The target is a barstar (barnase inhibitor) domain-containing protein from Cytophagales: MEQFRKDLFFKEYGYHISLQPISTHEKLFLEDFFRNQYGMNSNNSLFKDLVDRLFNKRKYGGINTSAELEAVLKDLALLKDTEVFVIWNYPNEIDKFALAYLLQYWEDIWFSVSDEAIGMFFPMKSRMIVITHYDVVYY

The starting binder is a nanobody (VHH): QVQLQESGGGLVQPGGSLRLSCAASGSTSSIKDMGWYRQAPGKQRELVAAIITVRLTIYADSVKGRFTISRDNAKNTVYLQMNSLKPEDTAVYYCTATDADDGEDYWGQGTQVTVSS

Co-folded model of the target and the binder:
């Protein structure tokens, strides 16, 4: 995640955001997966390529609160994963969270900004989704 | 600490098959991923295959379609099924494991695979 998000989190809570370490093999897997599945390179726009490769979408009433995100993930059958990779910007802006931790702090790490979309990769389900600023999820 | 023990290496003719096994012992409860690397004489060690869960796998391009990695989590054992072996697969094969709690990588002693007519 970008440094300004980490700084805002620390300002709010007085402790640093807890990210899980990404192993060498997890990093290699993600690089191979994005290259082979979506044709993604270090300099390409992540979400244009992902949106073109994700055939399904759903519109939700909102994805700004922890409860709203939880409802989305429940609807997509993604709550059983214990870990999630959040892709803010490929390849340099990927963070790993415990899923419960992401849900707890969602409002503090994702703000509604009109020109942002993020990817989420759920390793146990091997599922990639894109969450847009329009409350549409591509999957 | 984690100890890794490889087995199953040996001499095989081109086109043949071998199955490597690697058992982890010791403090294994937090092992996140396991994998295989190989090193031929005069070359750098290279990834062959890794398995993060029973479903998340990676392979070197040179072995895709010929090698299959699998894992038995109950036994903390990773396997590498090597089919259609070529002389270029000749190397020492090393098992690895990564511990999620301390982020440490563990390596086995290696097992020699030789593909020669």
């Amino acid at each position: 995640m970008e440094q300004f998000r980490k700084d805002l989190f620390f300002k709010e809570y007085g402790y640093h955001i807890s990210l899980q370490p990404i192993s060498t093999h997890e990093k290699l897997f993600l690089e191979d997966f994005f290259r082979n599945q979506y044709g993604m390179n270090s300099n390409n726009s992540l979400f244009k390529d992902l949106v073109d490769r994700l055939f399904n979408k759903r519109k939700y009433g909102g994805i700004n609160t922890s409860a709203e995100l939880e409802a989305v993930l429940k609807d997509l059958a993604l709550l059983k994963d214990t870990e999630v990779f959040v892709i803010w910007n490929y390849p340099n802006e990927i963070d790993k969270f415990a899923l419960a931790y992401l849900l707890q702090y969602w409002e503090d790490i994702w703000f509604s900004v009109s020109d942002e979309a993020i990817g989420m990769f759920f390793p146990m389900k091997s599922r990639m989704i894109v969450i847009t600023h329009y409350d549409v999820v591509y999957y | 600490q984690v100890q890794l023990q490889e087995s199953g290496g040996g001499l095989v003719q081109p086109g043949g098959s071998l199955r490597l096994s690697c058992a982890a012992s010791g403090s294994t409860s937090s092992i996140k991923d396991m994998g295989w690397y190989r090193q031929a004489p005069g070359k750098q060690r290279e990834l062959v295959a890794a398995i993060i869960t029973v479903r998340l796998t990676i392979y070197a391009d040179s072995v895709k379609g010929r090698f299959t990695i699998s894992r038995d989590n109950a036994k903390n054992t990773v396997y590498l099924q090597m089919n259609s072996l070529k002389p270029e697969d000749t190397a020492v094969y090393y098992c690895t494991a990564t511990d999620a709690d301390d982020g440490e990588d563990y390596w086995g002693q290696g097992t020699q695979v030789t593909v020669s007519s």

The site centres on a helical stretch of the target carrying H25, E26, L28, F29 and D32, flanked by loop residues S23 and P123 and strand residue E83. At the start, binder D33, Y37, A50 and I52 surround target H25, while binder K32 and K64 form salt bridges with target E83 and D32, respectively.

Numbering is sequential along each chain and follows no antibody scheme. All structures and binding effects here are computed predictions, not laboratory measurements.

## Variant 1: T98->L

Binder T98, in CDR3, rests against target S23. Replacing it with leucine has a negative predicted effect, so the starting sequence remains the working design. No reliable binding pose emerges, possibly because leucine is too bulky for this polar spot.

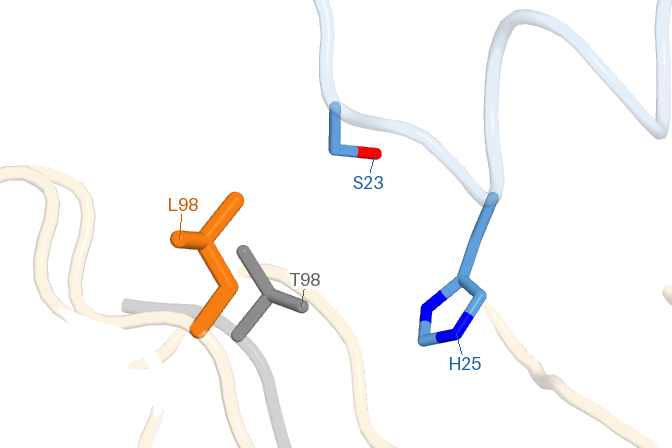
T98->L near target S23 and H25, with the old side chain gray, the new one orange and target residues blue. Only one of the repeated predictions is pictured each time, with dashes for its possible hydrogen bonds; only those that persist from model to model count as bonds in the text.

## Variant 2: D33->Y

In CDR1, D33 hydrogen-bonds to target S23 and H25 and lies against the histidine. The tyrosine variant is expected to be a much weaker binder. It cannot be placed with confidence; a large ring probably cannot reproduce the short carboxylate's bonds.

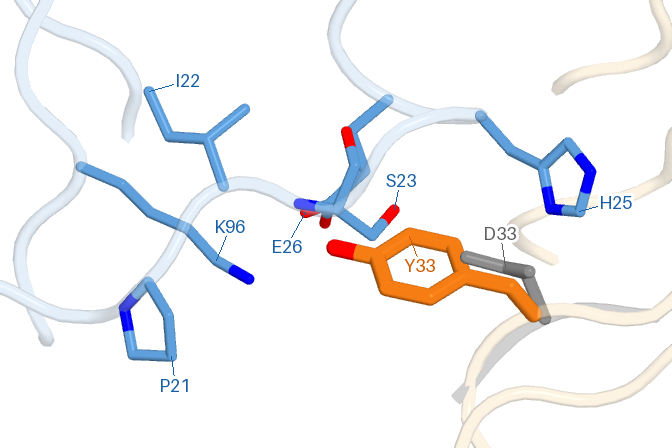
D33->Y laid onto the earlier pose, near target S23, H25 and E26.

## Variant 3: I58->G

I58, in CDR2, sits against target L28 and F29. With glycine here, the predicted effect is strongly positive, and this becomes the working design.

G58 only grazes target L28, F29 and D32, but contacts appear elsewhere. Binder K32 forms a salt bridge with target E26, binder Y37 hydrogen-bonds to target T24, and binder L47 leans on that same threonine. Binder D61 also loses its close approach to the like charge of target D32. Removing the side chain likely lets the nanobody settle better against the helix.

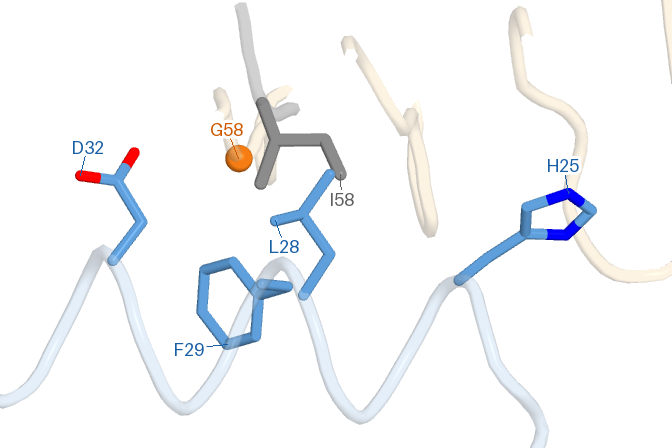
I58->G beside target L28, F29 and D32.

## Variant 4: T96->Y

Binder T96, in CDR3, hydrogen-bonds to target H25. Much weaker binding is predicted with tyrosine, and threonine stays. The variant has no dependable pose, which suggests too little room for a ring beside the histidine.

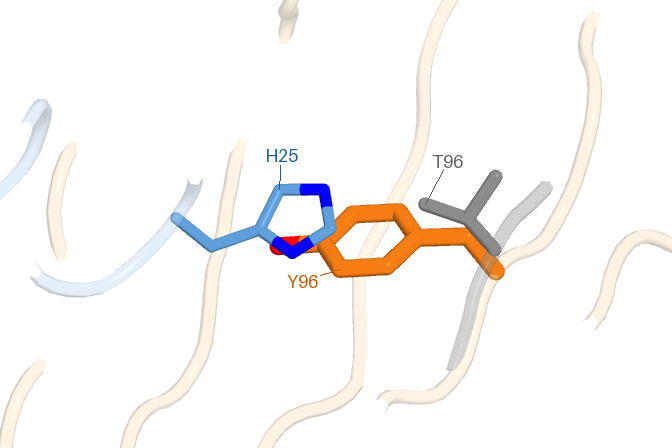
T96->Y next to target H25.

## Variant 5: I52->V

I52, in CDR2, contacts target H25, E26 and F29. Shortening it to valine has a negative predicted effect and is not carried forward. V52 keeps the first two contacts but no longer reaches F29, and that lost hydrophobic packing may be the cost.

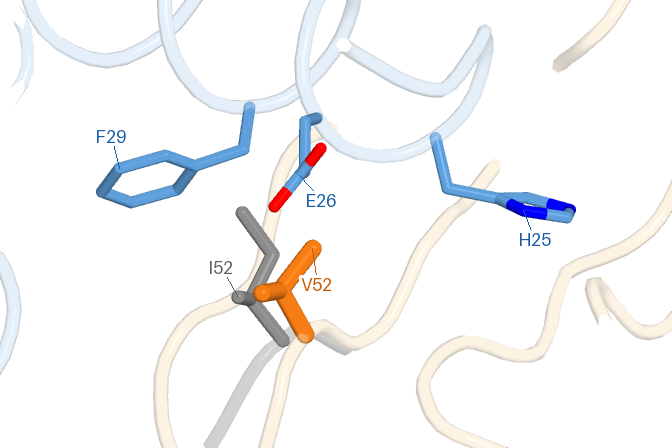
I52->V with target H25, E26 and F29.

## Variant 6: K32->P, G35->R, L56->S

Binder K32 pairs with target E26 while lying near the like charge of target K96. Binder G35 grazes target H25, and binder L56 covers target F29 and P123.

The variant is expected to be a far weaker binder and is dropped. Its pose is uncertain. A lost salt bridge, crowding by arginine or reduced hydrophobic cover could each contribute.

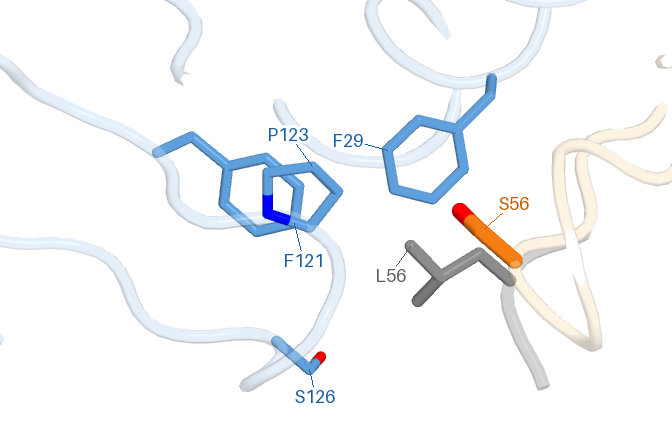
L56->S laid onto the earlier pose, near target F29, F121 and P123.

## Variant 7: A50->G, I52->L, L56->Y

All three positions are in CDR2. A50 touches target H25 and L28, I52 touches target H25, E26 and F29, and L56 touches target F29 and P123.

Together, the replacements have a strongly negative predicted effect, and the working design stands. No trustworthy pose results, perhaps because this nonpolar surface no longer matches the target's shape.

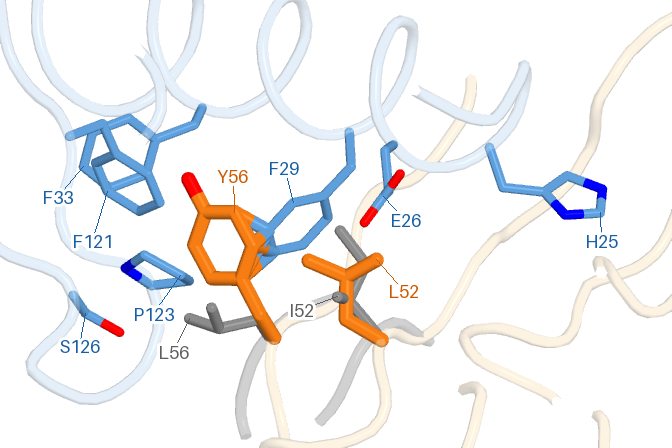
L56->Y and I52->L among target H25, E26, F29 and P123.

## Variant 8: T98->A

Alanine replaces binder T98, which lies against target S23. Predicted binding is essentially unchanged, and the working design keeps threonine. A98 only brushes target S23 and H25. Given the leucine result, the position seems to tolerate shrinking better than growing.

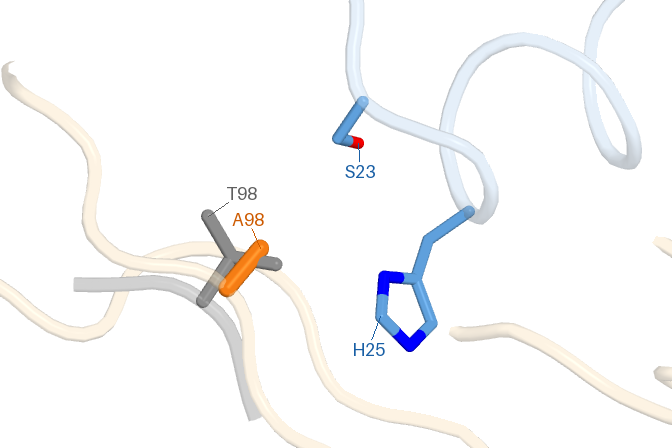
T98->A beside target S23 and H25.

## Variant 9: D33->G, I52->F, L56->I, T98->K

Binder D33 bonds to target S23 and H25, close to the like charge of E26. Binder I52 and L56 both meet target F29, and binder T98 meets target S23.

A much weaker binder is expected, so nothing is kept. Without a reliable pose the cause is unclear, though lost hydrogen bonds and added bulk at binder positions 52 and 98 are plausible.

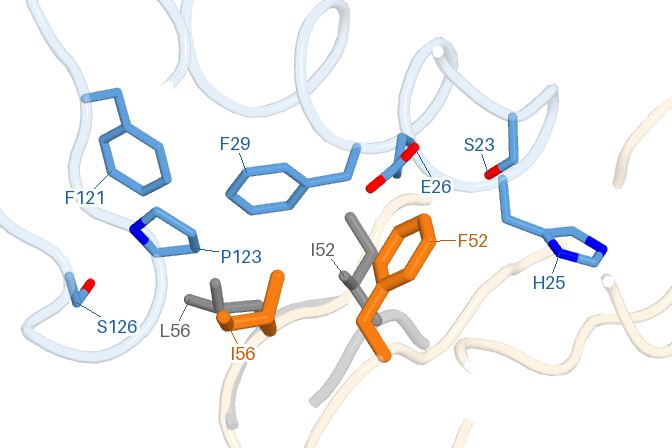
I52->F and L56->I laid onto the earlier pose, near target H25, F29 and P123.

## Variant 10: D33->N, G35->Y, R55->L, Y59->K

Binder D33 and G35 adjoin target H25. In CDR2, R55 hydrogen-bonds to the backbone of target M124, and the backbone of Y59 bonds to target D32.

The predicted effect is strongly negative, and the set is discarded. The complex cannot be modelled confidently. Tyrosine may crowd the histidine, and leucine cannot make arginine's hydrogen bond, but neither change is tested alone.

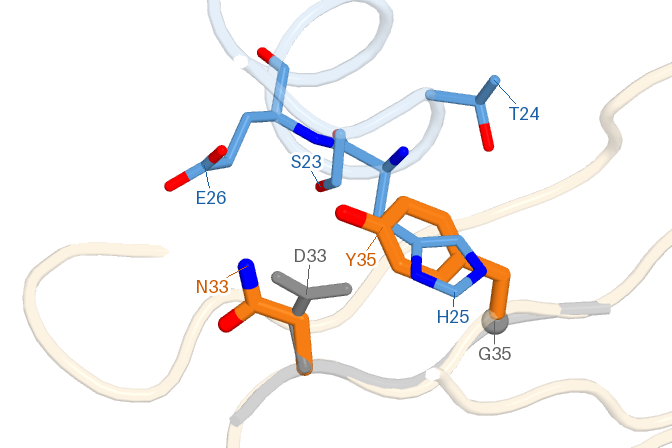
D33->N and G35->Y laid onto the earlier pose, near target S23, T24, H25 and E26.

## Variant 11: G103->A

G103, in CDR3, has no lasting contact with the target. Alanine is about neutral in the prediction, leaving the working design as it is. A103 reaches target P21 while binder R55 loses its bond to the target M124 backbone, so gain and loss may cancel.

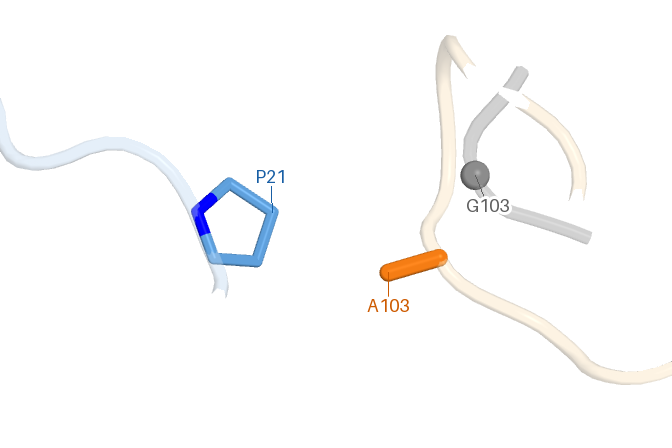
G103->A next to target P21.

## Variant 12: T53->Y, D101->Y, G103->A

None of these binder residues, T53 in CDR2 or D101 and G103 in CDR3, touches the target consistently. The variant is expected to be a stronger binder, and all three replacements enter the working design.

Y53 hydrogen-bonds to target E83 and lies against F85, P123 and M124, while binder Y101 and A103 make no steady contact. Binder K32 gains a salt bridge to target E83, and binder D33 loses its bond to target H25. A ring with a polar tip plausibly suits a nonpolar patch edged by a carboxylate, although the gain cannot be assigned to Y53 alone.

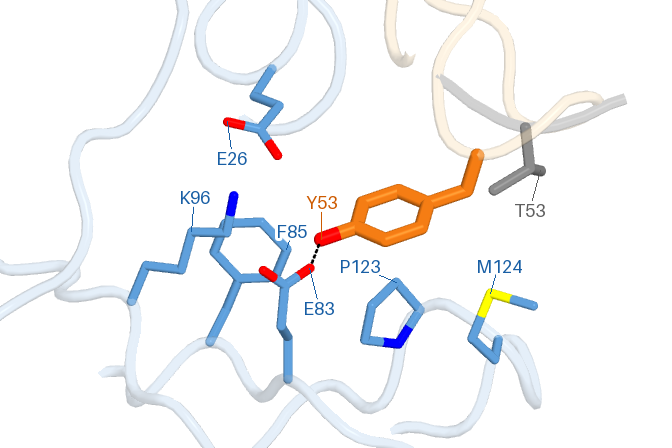
T53->Y with target E83, F85, P123 and M124.

## Variant 13: D33->Y, Y53->F, R55->K

Binder D33, Y53 and R55 hydrogen-bond to target S23, E83 and the M124 backbone, respectively. Replacing all three has a strongly negative predicted effect, and they stay as they are. No convincing pose is found. D33->Y, already damaging alone, may be enough to explain this, so little can be inferred about the two conservative replacements.

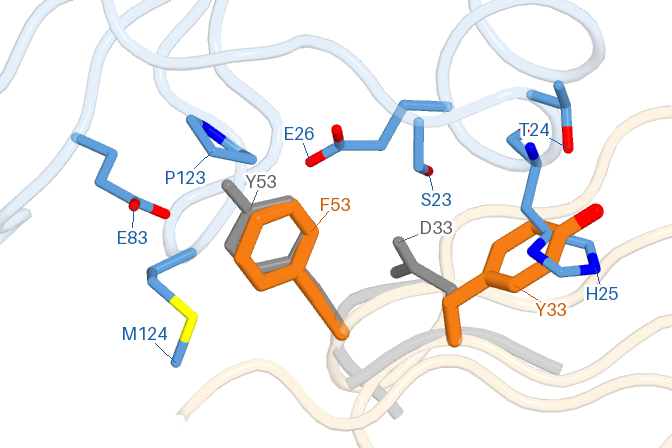
Y53->F and D33->Y laid onto the earlier pose, near target S23, H25, E83 and M124.

## Variant 14: Y53->N, R55->L, T96->R, A103->S

Binder Y53 and R55 engage the patch around target M124, binder T96 bonds to target H25, and binder A103 has no stable partner. Far weaker binding is expected, and the variant is set aside. Its placement is unresolved; losing the aromatic packing and putting a long arginine beside the histidine could both matter.

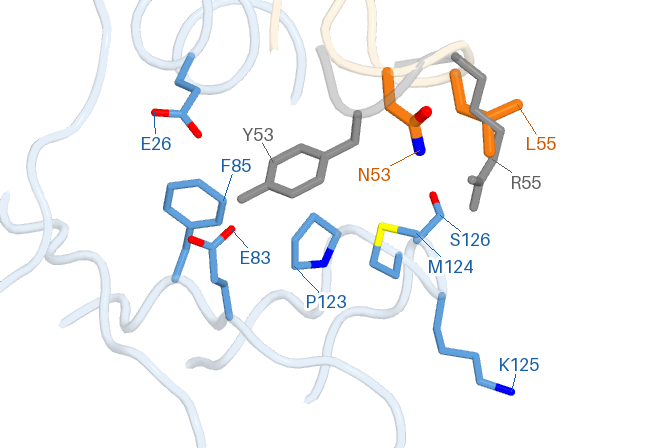
Y53->N and R55->L laid onto the earlier pose, near target E83, F85, P123 and M124.

## Variant 15: I52->V, V54->Q, T98->A, D102->T

Binder I52 lies against target H25, E26 and F29, and binder T98 now hydrogen-bonds to target H25. Binder V54 and D102 have no persistent contacts. The predicted effect is positive, making this the working design.

Here V52 retains all three contacts, including target F29, which may explain why valine is tolerated now but not in variant 5. Binder Q54 makes no steady contact, A98 skims target S23 and H25, and T102 skims target P21. Target E26 gains a hydrogen bond from binder Y53 and packing from binder D33. Binder A103 settles on target P21, while binder L56 leaves target F121. The benefit may come from a small overall adjustment, with no single replacement clearly responsible.

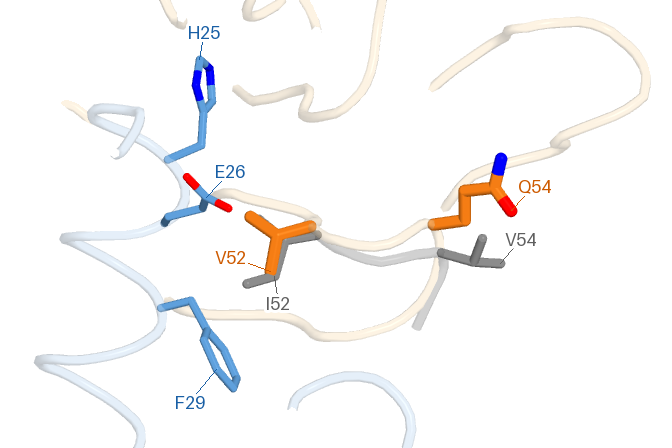
I52->V and V54->Q with target H25, E26 and F29.

## Variant 16: G35->A, A50->G, D105->E

Binder G35 lightly touches target H25, and binder A50 rests on it. D105, in CDR3, grazes target T24 and H25. This combination is expected to be a much weaker binder and is not adopted.

A35 now meets target H25, but G50 loses it and only brushes target L28. E105 hydrogen-bonds to target T24. Binder K64 trades packing on target D32 for a bond to target N36, and binder D33 loses its packing on target E26. The new contacts apparently do not make up for the disturbed fit along the helix.

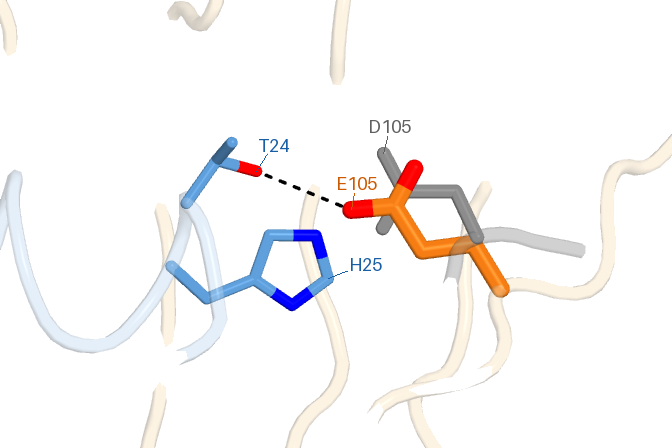
D105->E beside target T24 and H25.

## The final design

Variant 15 is the best overall and is predicted to bind much more strongly than the start. It carries I52->V, T53->Y, V54->Q, I58->G, T98->A, D101->Y, D102->T and G103->A.

Its sequence is: QVQLQESGGGLVQPGGSLRLSCAASGSTSSIKDMGWYRQAPGKQRELVAAIVYQRLTGYADSVKGRFTISRDNAKNTVYLQMNSLKPEDTAVYYCTAADAYTAEDYWGQGTQVTVSS

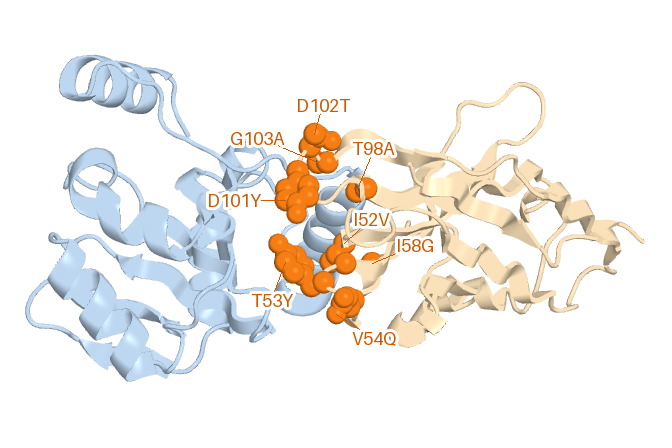
The final complex, with the target pale blue, the binder pale orange and side chains that differ from the start as orange spheres.

## What this target wants

The predictions favor compact binder residues around target H25: D33 and T96 for hydrogen bonds in this area, A50 for close packing, and G35 and a small residue at 98 to leave room. Target F29 suits aliphatic side chains at binder positions 52 and 56, provided they reach it. At binder position 58, glycine is strongly preferred to isoleucine, the only gain traced to a single replacement.

Beside the helix, the favored design sets binder Y53 on target F85, P123 and M124, with its hydroxyl bonded to target E26 and E83, while binder R55 bonds to the target loop's backbone. Complementary charges complete the modelled interface: binder K32 with target E26 and E83, binder K64 with target D32, and binder D61 with target R35.

The predictions disfavor bulky replacements at binder positions 33, 96 and 98. Enlarging binder G35, trimming A50 or replacing R55 or L56 also looks risky, though that evidence comes only from combined replacements.